The target is a bacterial carrier domain-containing protein: MKSSRGETHHGQRRSRLPTGKKHLVTLEEVRCRLRSLLHEIAGIEPDEITEDAAFDTTLVIQSVQLVELQVALEEEFETELDPVYMVELNRFGDIAEYIYRRARGEEVP

The starting nanobody, numbered sequentially along its chain: QVQLVESGGGLVQAGGSLRLSCAASGFDLSVYVTYWYRQAPGKEREWVAAIYPNGSYTEYADSVKGRFTISRDNAKNTVYLQMNSLKPEDTAVYYCYVFSGRDYWGQGTQVTVSA

Folding the sequences together gives this model.
């Protein structure tokens, strides 16, 4: 009943599965999707994206790319993400865990 | 017209093997990340595996590591999921998925693993 809506107008980057239900995420799925979006949005090779890879220095993520990433992740996982907090976390693994906790409904920033 | 079509599902006994195919038309799978997802009756969709454009980088859910292998045949514009050592908990509809400016999902193929 909650979150039964389909895709948003600005995000049209994915459609729901045939059931239309919000999917249950795992951390491994979040890592995979985050890595693939970094590859798609920023052209980063997936084997460079290790758990401790820094968004600012190792991956060199630009502000526009971070916004694109945030929008895609928020639509896919149907949650809000704080980009200031993502910048503060900086490391790929910490950001993935943050997304995972938000996607499961935990009260984190 | 973009289309993804899964095939190769069926009924198999525990311990057996199946090979799923995801054939694409209307776009080239070799330049996109291709995913397999599955959904068991009454359960949420879960991610299974991914293969990247370079073909050598793959990722797997922990529940299938060592049993499933994702691969691609560029000449046939087809991604495969080789499933070995199948368990009843692998029973699900399997979907392939590609993001290419928007989400593309196949219609799914049923895999049923009997005890």

Every structure and binding outcome here is a computed prediction, not a measurement.

I only have budget for mutants predicted to improve binding. Does p.Val33Pro qualify?

Prediction: It doesn't; binding falls sharply below the starting design, our first reference. The binder's Val33, in CDR1, rests against target Ser36, and the mutant has no reliable bound pose. Proline restricts the backbone and removes an amide hydrogen, which may distort this stretch.

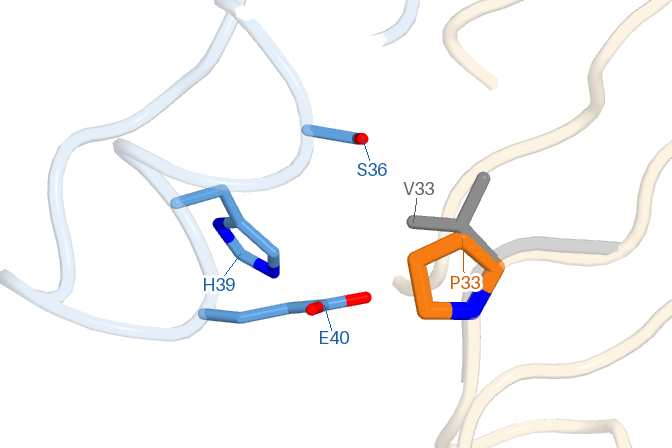
p.Val33Pro near target Ser36, His39 and Glu40, with the old side chain gray, the new one orange and target residues blue. Here and below, any dashes link polar atoms that lie close in one sampled model; some don't hold up in repeat predictions, and the text doesn't count them.

Which better describes p.Pro53Ile: a stronger binder than the reference, or a weaker one?

Prediction: A much weaker one. Pro53 in CDR2 only grazes target His39, yet with isoleucine the binder cannot be placed with confidence. The proline may matter more for loop shape than for direct contact.

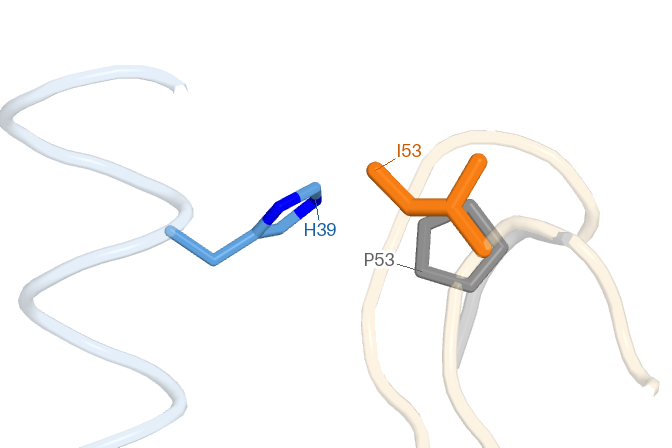
p.Pro53Ile beside target His39.

Any binding penalty from p.Asp103Ser?

Prediction: None, and no bonus either. Asp103 in CDR3 lies against target Arg14, whereas serine finds no lasting partner. The pose shifts and binder Asp62 stops packing against target Glu28, so both contacts seem dispensable. The reference keeps Asp103.

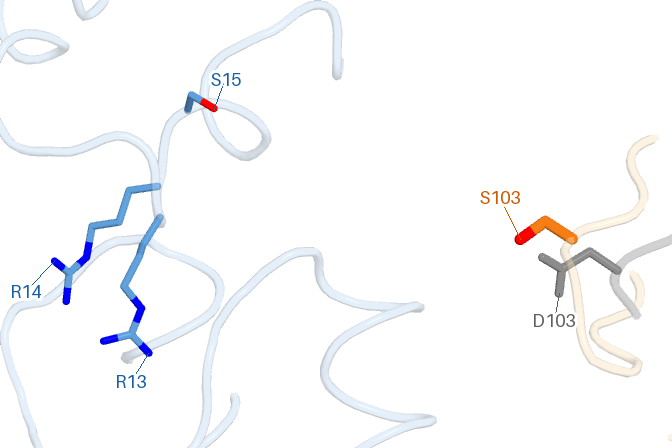
p.Asp103Ser with target Arg13, Arg14 and Ser15.

I hope you don't mind my asking, but does p.Tyr52Lys reduce the binder's hold on the target?

Prediction: Yes, the hold is greatly reduced. Tyr52 in CDR2 nestles against target Ser36, His39 and Pro46 and hydrogen-bonds to the Ser36 backbone. Lysine yields no convincing complex, perhaps because a flexible, charged chain cannot replace a broad ring.

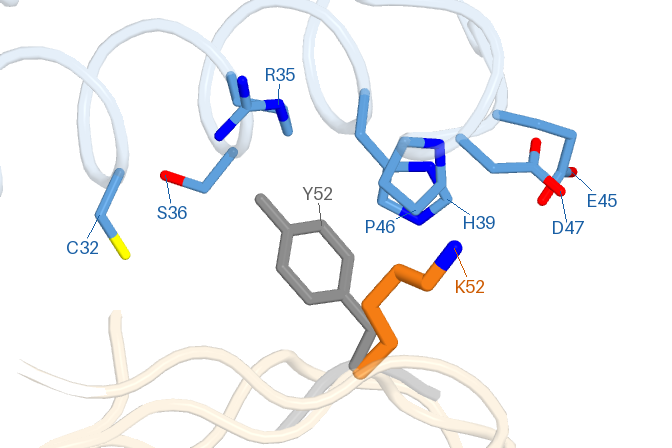
p.Tyr52Lys among target Arg35, Ser36, His39 and Pro46.

Does p.Tyr35Leu qualify as an improvement?

Prediction: It doesn't; binding drops steeply. Tyr35 in CDR1 covers target Cys32 and Arg33 and hydrogen-bonds to Arg33 and Ser36. Leucine leaves the binding mode unresolved. Though hydrophobic, it probably lacks the reach and flat face to cover this piece of helix.

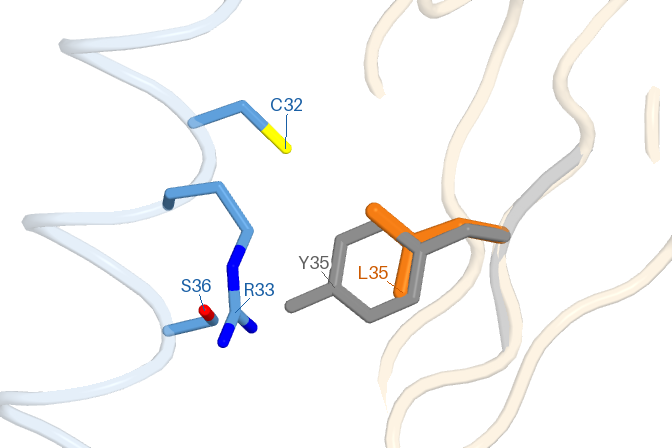
p.Tyr35Leu facing target Cys32, Arg33 and Ser36.

Is p.Glu59Trp a stronger binder than the reference, or a weaker one?

Prediction: A far weaker one. Glu59 in CDR2 touches target Cys32 and forms a salt bridge with target Arg35. Tryptophan removes the charge and adds bulk, and either change could explain why no trustworthy pose emerges.

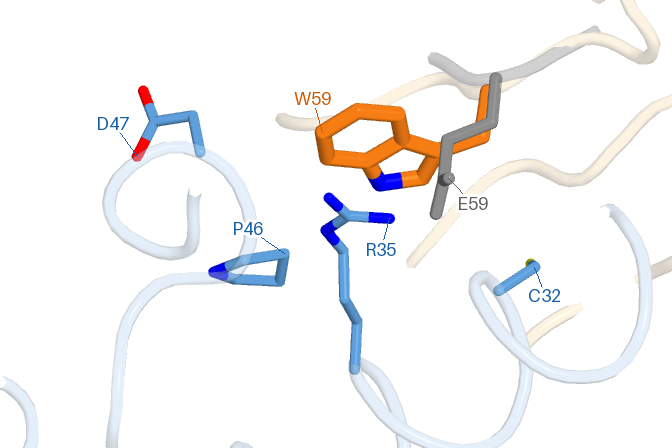
p.Glu59Trp with target Cys32, Arg35, Pro46 and Asp47.

Any binding penalty from p.Glu59Lys?

Prediction: Yes, a heavy one. Lysine puts a positive charge where target Arg35 had a negative partner, and the pose is again uncertain. With two such different replacements failing, the lost salt bridge is a likely common cause.

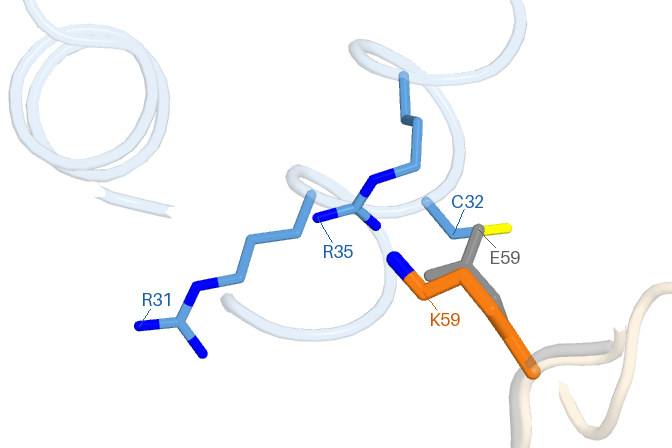
p.Glu59Lys near target Arg31, Cys32 and Arg35.

Does p.Tyr57Arg loosen the binder's hold?

Prediction: Yes, severely. Tyr57 in CDR2 lies across target Arg35, Pro46 and Asp47. Arginine could in principle pair with Asp47, but no dependable complex appears. Losing the ring's packing and approaching the positive Arg35 may both hurt.

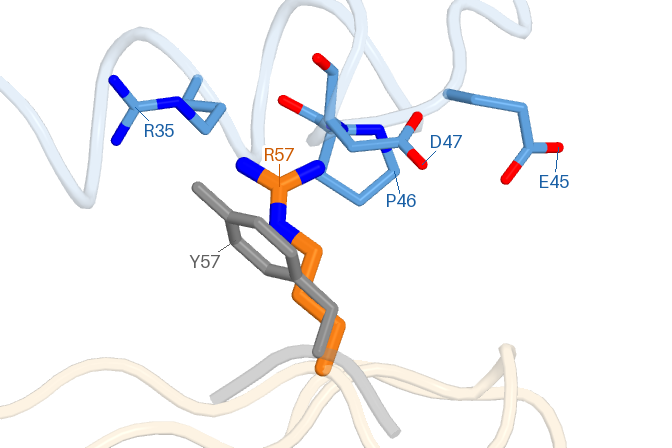
p.Tyr57Arg beside target Arg35, Glu45, Pro46 and Asp47.

My budget still covers only predicted gains. Does p.Tyr97Gln qualify?

Prediction: It qualifies; binding goes up. Tyr97 in CDR3 hardly reaches target Arg33, while glutamine hydrogen-bonds to it. Binder Tyr35 gives up its own bond to that arginine, and binder Phe99 gains contact with target Leu37. The slimmer, flexible amide seems a better-placed acceptor for Arg33. This mutant becomes the reference.

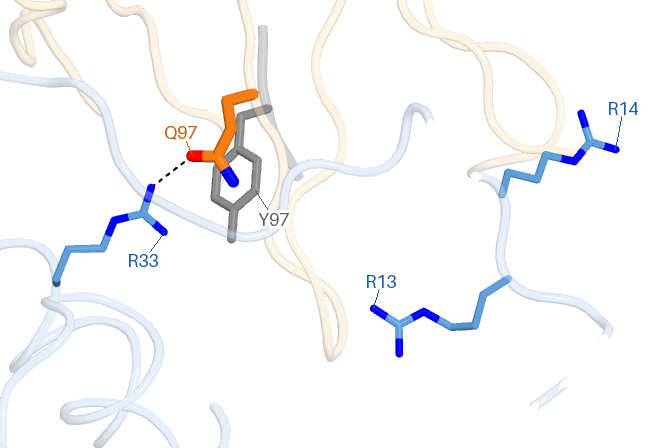
p.Tyr97Gln with target Arg13, Arg14 and Arg33.

Which better describes p.Val33Thr: stronger than the new reference, or weaker?

Prediction: Neither; it binds about equally. Threonine is shaped much like valine, keeps the contact with target Ser36 and adds a hydrogen bond to it. That bond may only repay the cost of taking a hydroxyl out of water. The binder keeps Val33.

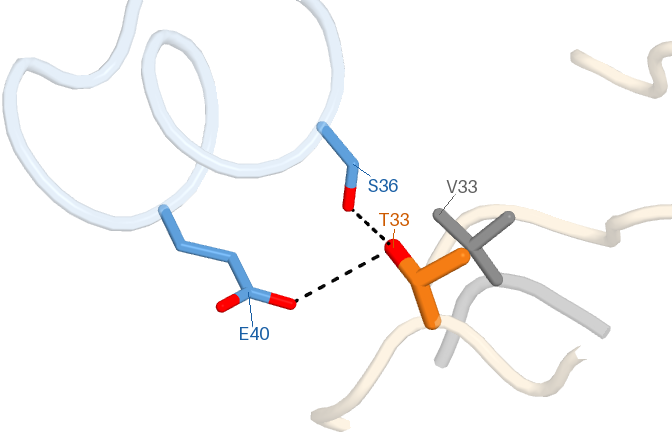
p.Val33Thr near target Ser36 and Glu40.

Does p.Tyr57Glu carry a binding penalty?

Prediction: Yes, a large one. The mutant has no credible pose. Glutamate might have paired with target Arg35, but target Asp47 is also close, and the ring against target Pro46 is gone. Since both charges fail here, packing appears to be what counts.

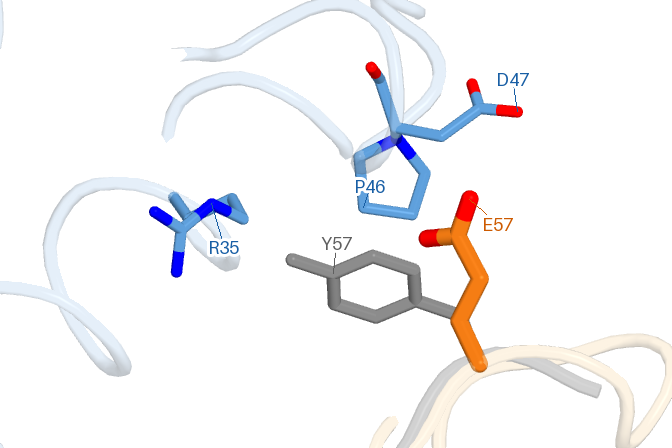
p.Tyr57Glu beside target Arg35, Pro46 and Asp47.

May I ask whether p.Gly101Pro reduces the binder's hold?

Prediction: No, the hold is essentially unaffected. This CDR3 position trades a glancing contact with target Glu40 for one with target Gln12. Binder Phe99, Arg102 and Tyr104 gain contacts with target Glu76, Gln12 and Arg14, respectively. The contacts don't explain why no benefit follows, and the mutation is left behind.

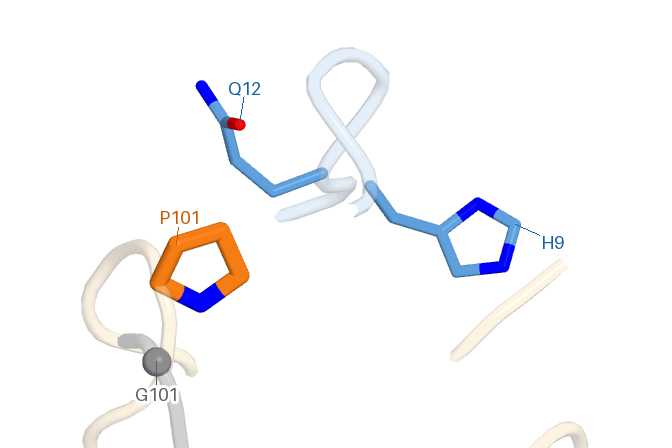
p.Gly101Pro with target His9 and Gln12.

Does p.Tyr57Met earn a place in a budget reserved for gains?

Prediction: It doesn't; binding goes down. Methionine still meets target Arg35 and Asp47 but misses Pro46. Binder Tyr52 also loses its bond to the target's Ser36 backbone and its contact with His39, and binder Glu59 stops packing against Arg35. A neutral, hydrophobic chain costs less than the charged ones, but seems only a partial substitute for the ring.

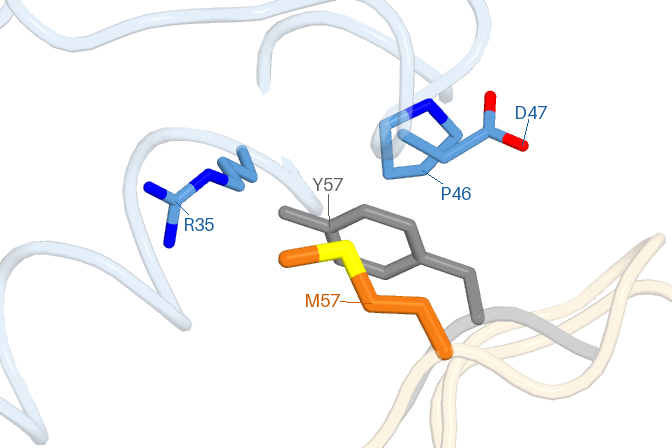
p.Tyr57Met beside target Arg35, Pro46 and Asp47.

Is p.Tyr52Ser stronger or weaker than the reference?

Prediction: Much weaker. In the current reference, binder Tyr52 contacts target Arg35, Ser36, His39 and Pro46 and hydrogen-bonds to the backbone of Cys32 and Ser36. Serine keeps a hydroxyl but is probably too small to span this surface, and no reliable pose remains.

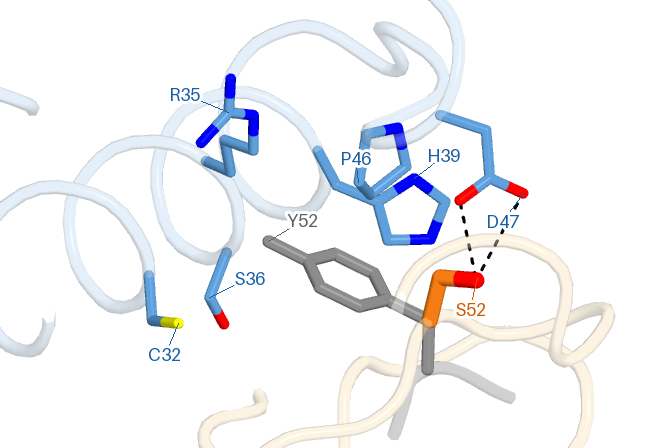
p.Tyr52Ser among target Cys32, Arg35, Ser36, His39 and Pro46.

Any binding penalty from p.Pro53Phe?

Prediction: Yes, a severe one. Binder Pro53 now sits against target His39, and phenylalanine leaves the complex poorly defined. As with isoleucine, the larger side chain may not fit, or CDR2 may need proline's rigidity.

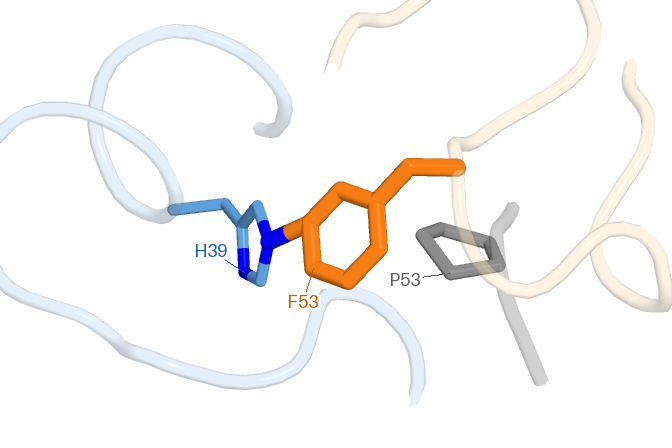
p.Pro53Phe next to target His39.

Does p.Tyr52Phe weaken the binder's hold?

Prediction: No, the hold becomes firmer. The ring stays against target Arg35, Ser36 and Pro46, although the backbone hydrogen bonds and the His39 contact disappear, as does the packing of binder Glu59 against Arg35. Those losses don't explain a gain; perhaps burying the hydroxyl costs more than its bonds return. The mutation joins p.Tyr97Gln in the reference.

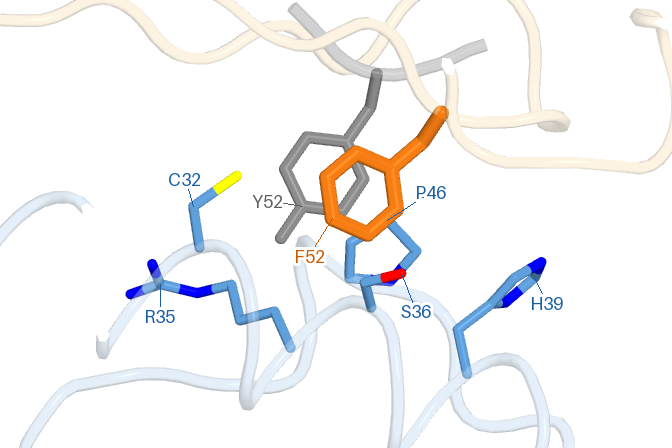
p.Tyr52Phe among target Cys32, Arg35, Ser36, His39 and Pro46.

With room only for predicted gains, does p.Tyr35Phe qualify?

Prediction: It qualifies; binding rises. Phenylalanine preserves the packing against target Cys32 and Arg33, and rests against target Ser36 instead of hydrogen-bonding to it. With binder Gln97 already serving Arg33, the hydroxyl may be expendable, while the earlier leucine result suggests the ring is not. The mutation is kept.

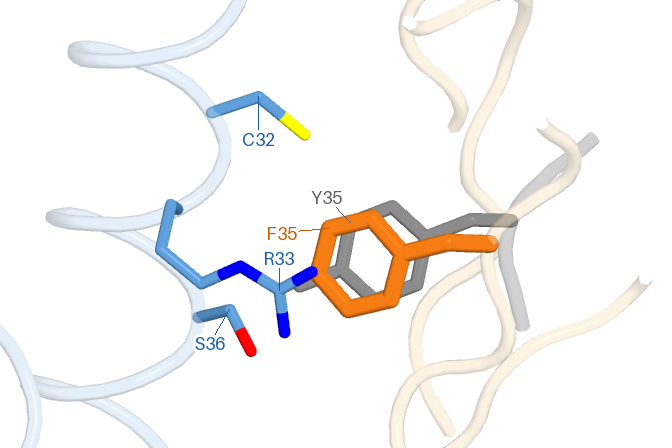
p.Tyr35Phe facing target Cys32, Arg33 and Ser36.

The best design overall is p.Tyr35Phe+p.Tyr52Phe+p.Tyr97Gln. Its interface is modelled with confidence, and it is predicted to bind far better than the starting nanobody.

Its sequence: QVQLVESGGGLVQAGGSLRLSCAASGFDLSVYVTFWYRQAPGKEREWVAAIFPNGSYTEYADSVKGRFTISRDNAKNTVYLQMNSLKPEDTAVYYCQVFSGRDYWGQGTQVTVSA

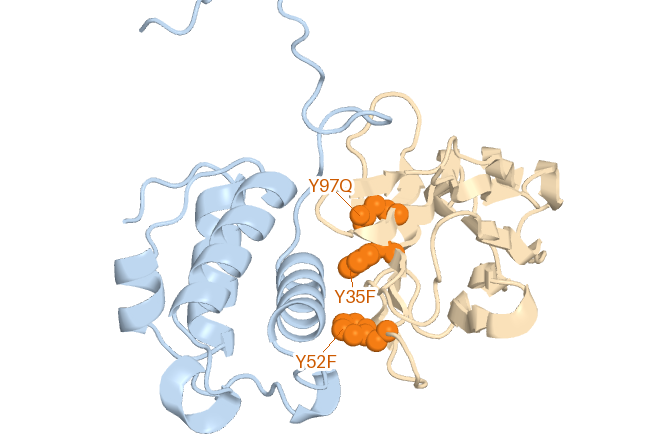
The final complex, with the target pale blue, the binder pale orange and binder Phe35, Phe52 and Gln97 as orange spheres.

The predictions favor a binder that lays aromatic rings over the target helix carrying Cys32, Arg33, Arg35 and Ser36, and over neighboring Pro46 and Asp47. That means phenylalanine at binder positions 35 and 52 and tyrosine at 57. They also favor a partner for each of those arginines: Gln97 to hydrogen-bond with Arg33, and Glu59 to form a salt bridge with Arg35.

Binder position 53 does best as proline, 33 accepts valine or threonine, and the changes tried at 101 and 103 make little difference. Framework residues Tyr37, Glu44, Arg45 and Trp47 extend the modelled interface to target Glu28, Glu29 and the loop around Lys22, though no mutant tests them.

The predictions argue against non-aromatic replacements for the three rings, especially charged ones at 52 or 57. They also disfavor giving up the acid at 59, putting proline at 33 and placing bulky hydrophobic residues at 53. On this surface, a well-fitted ring appears to be worth more than simply adding hydrogen bonds.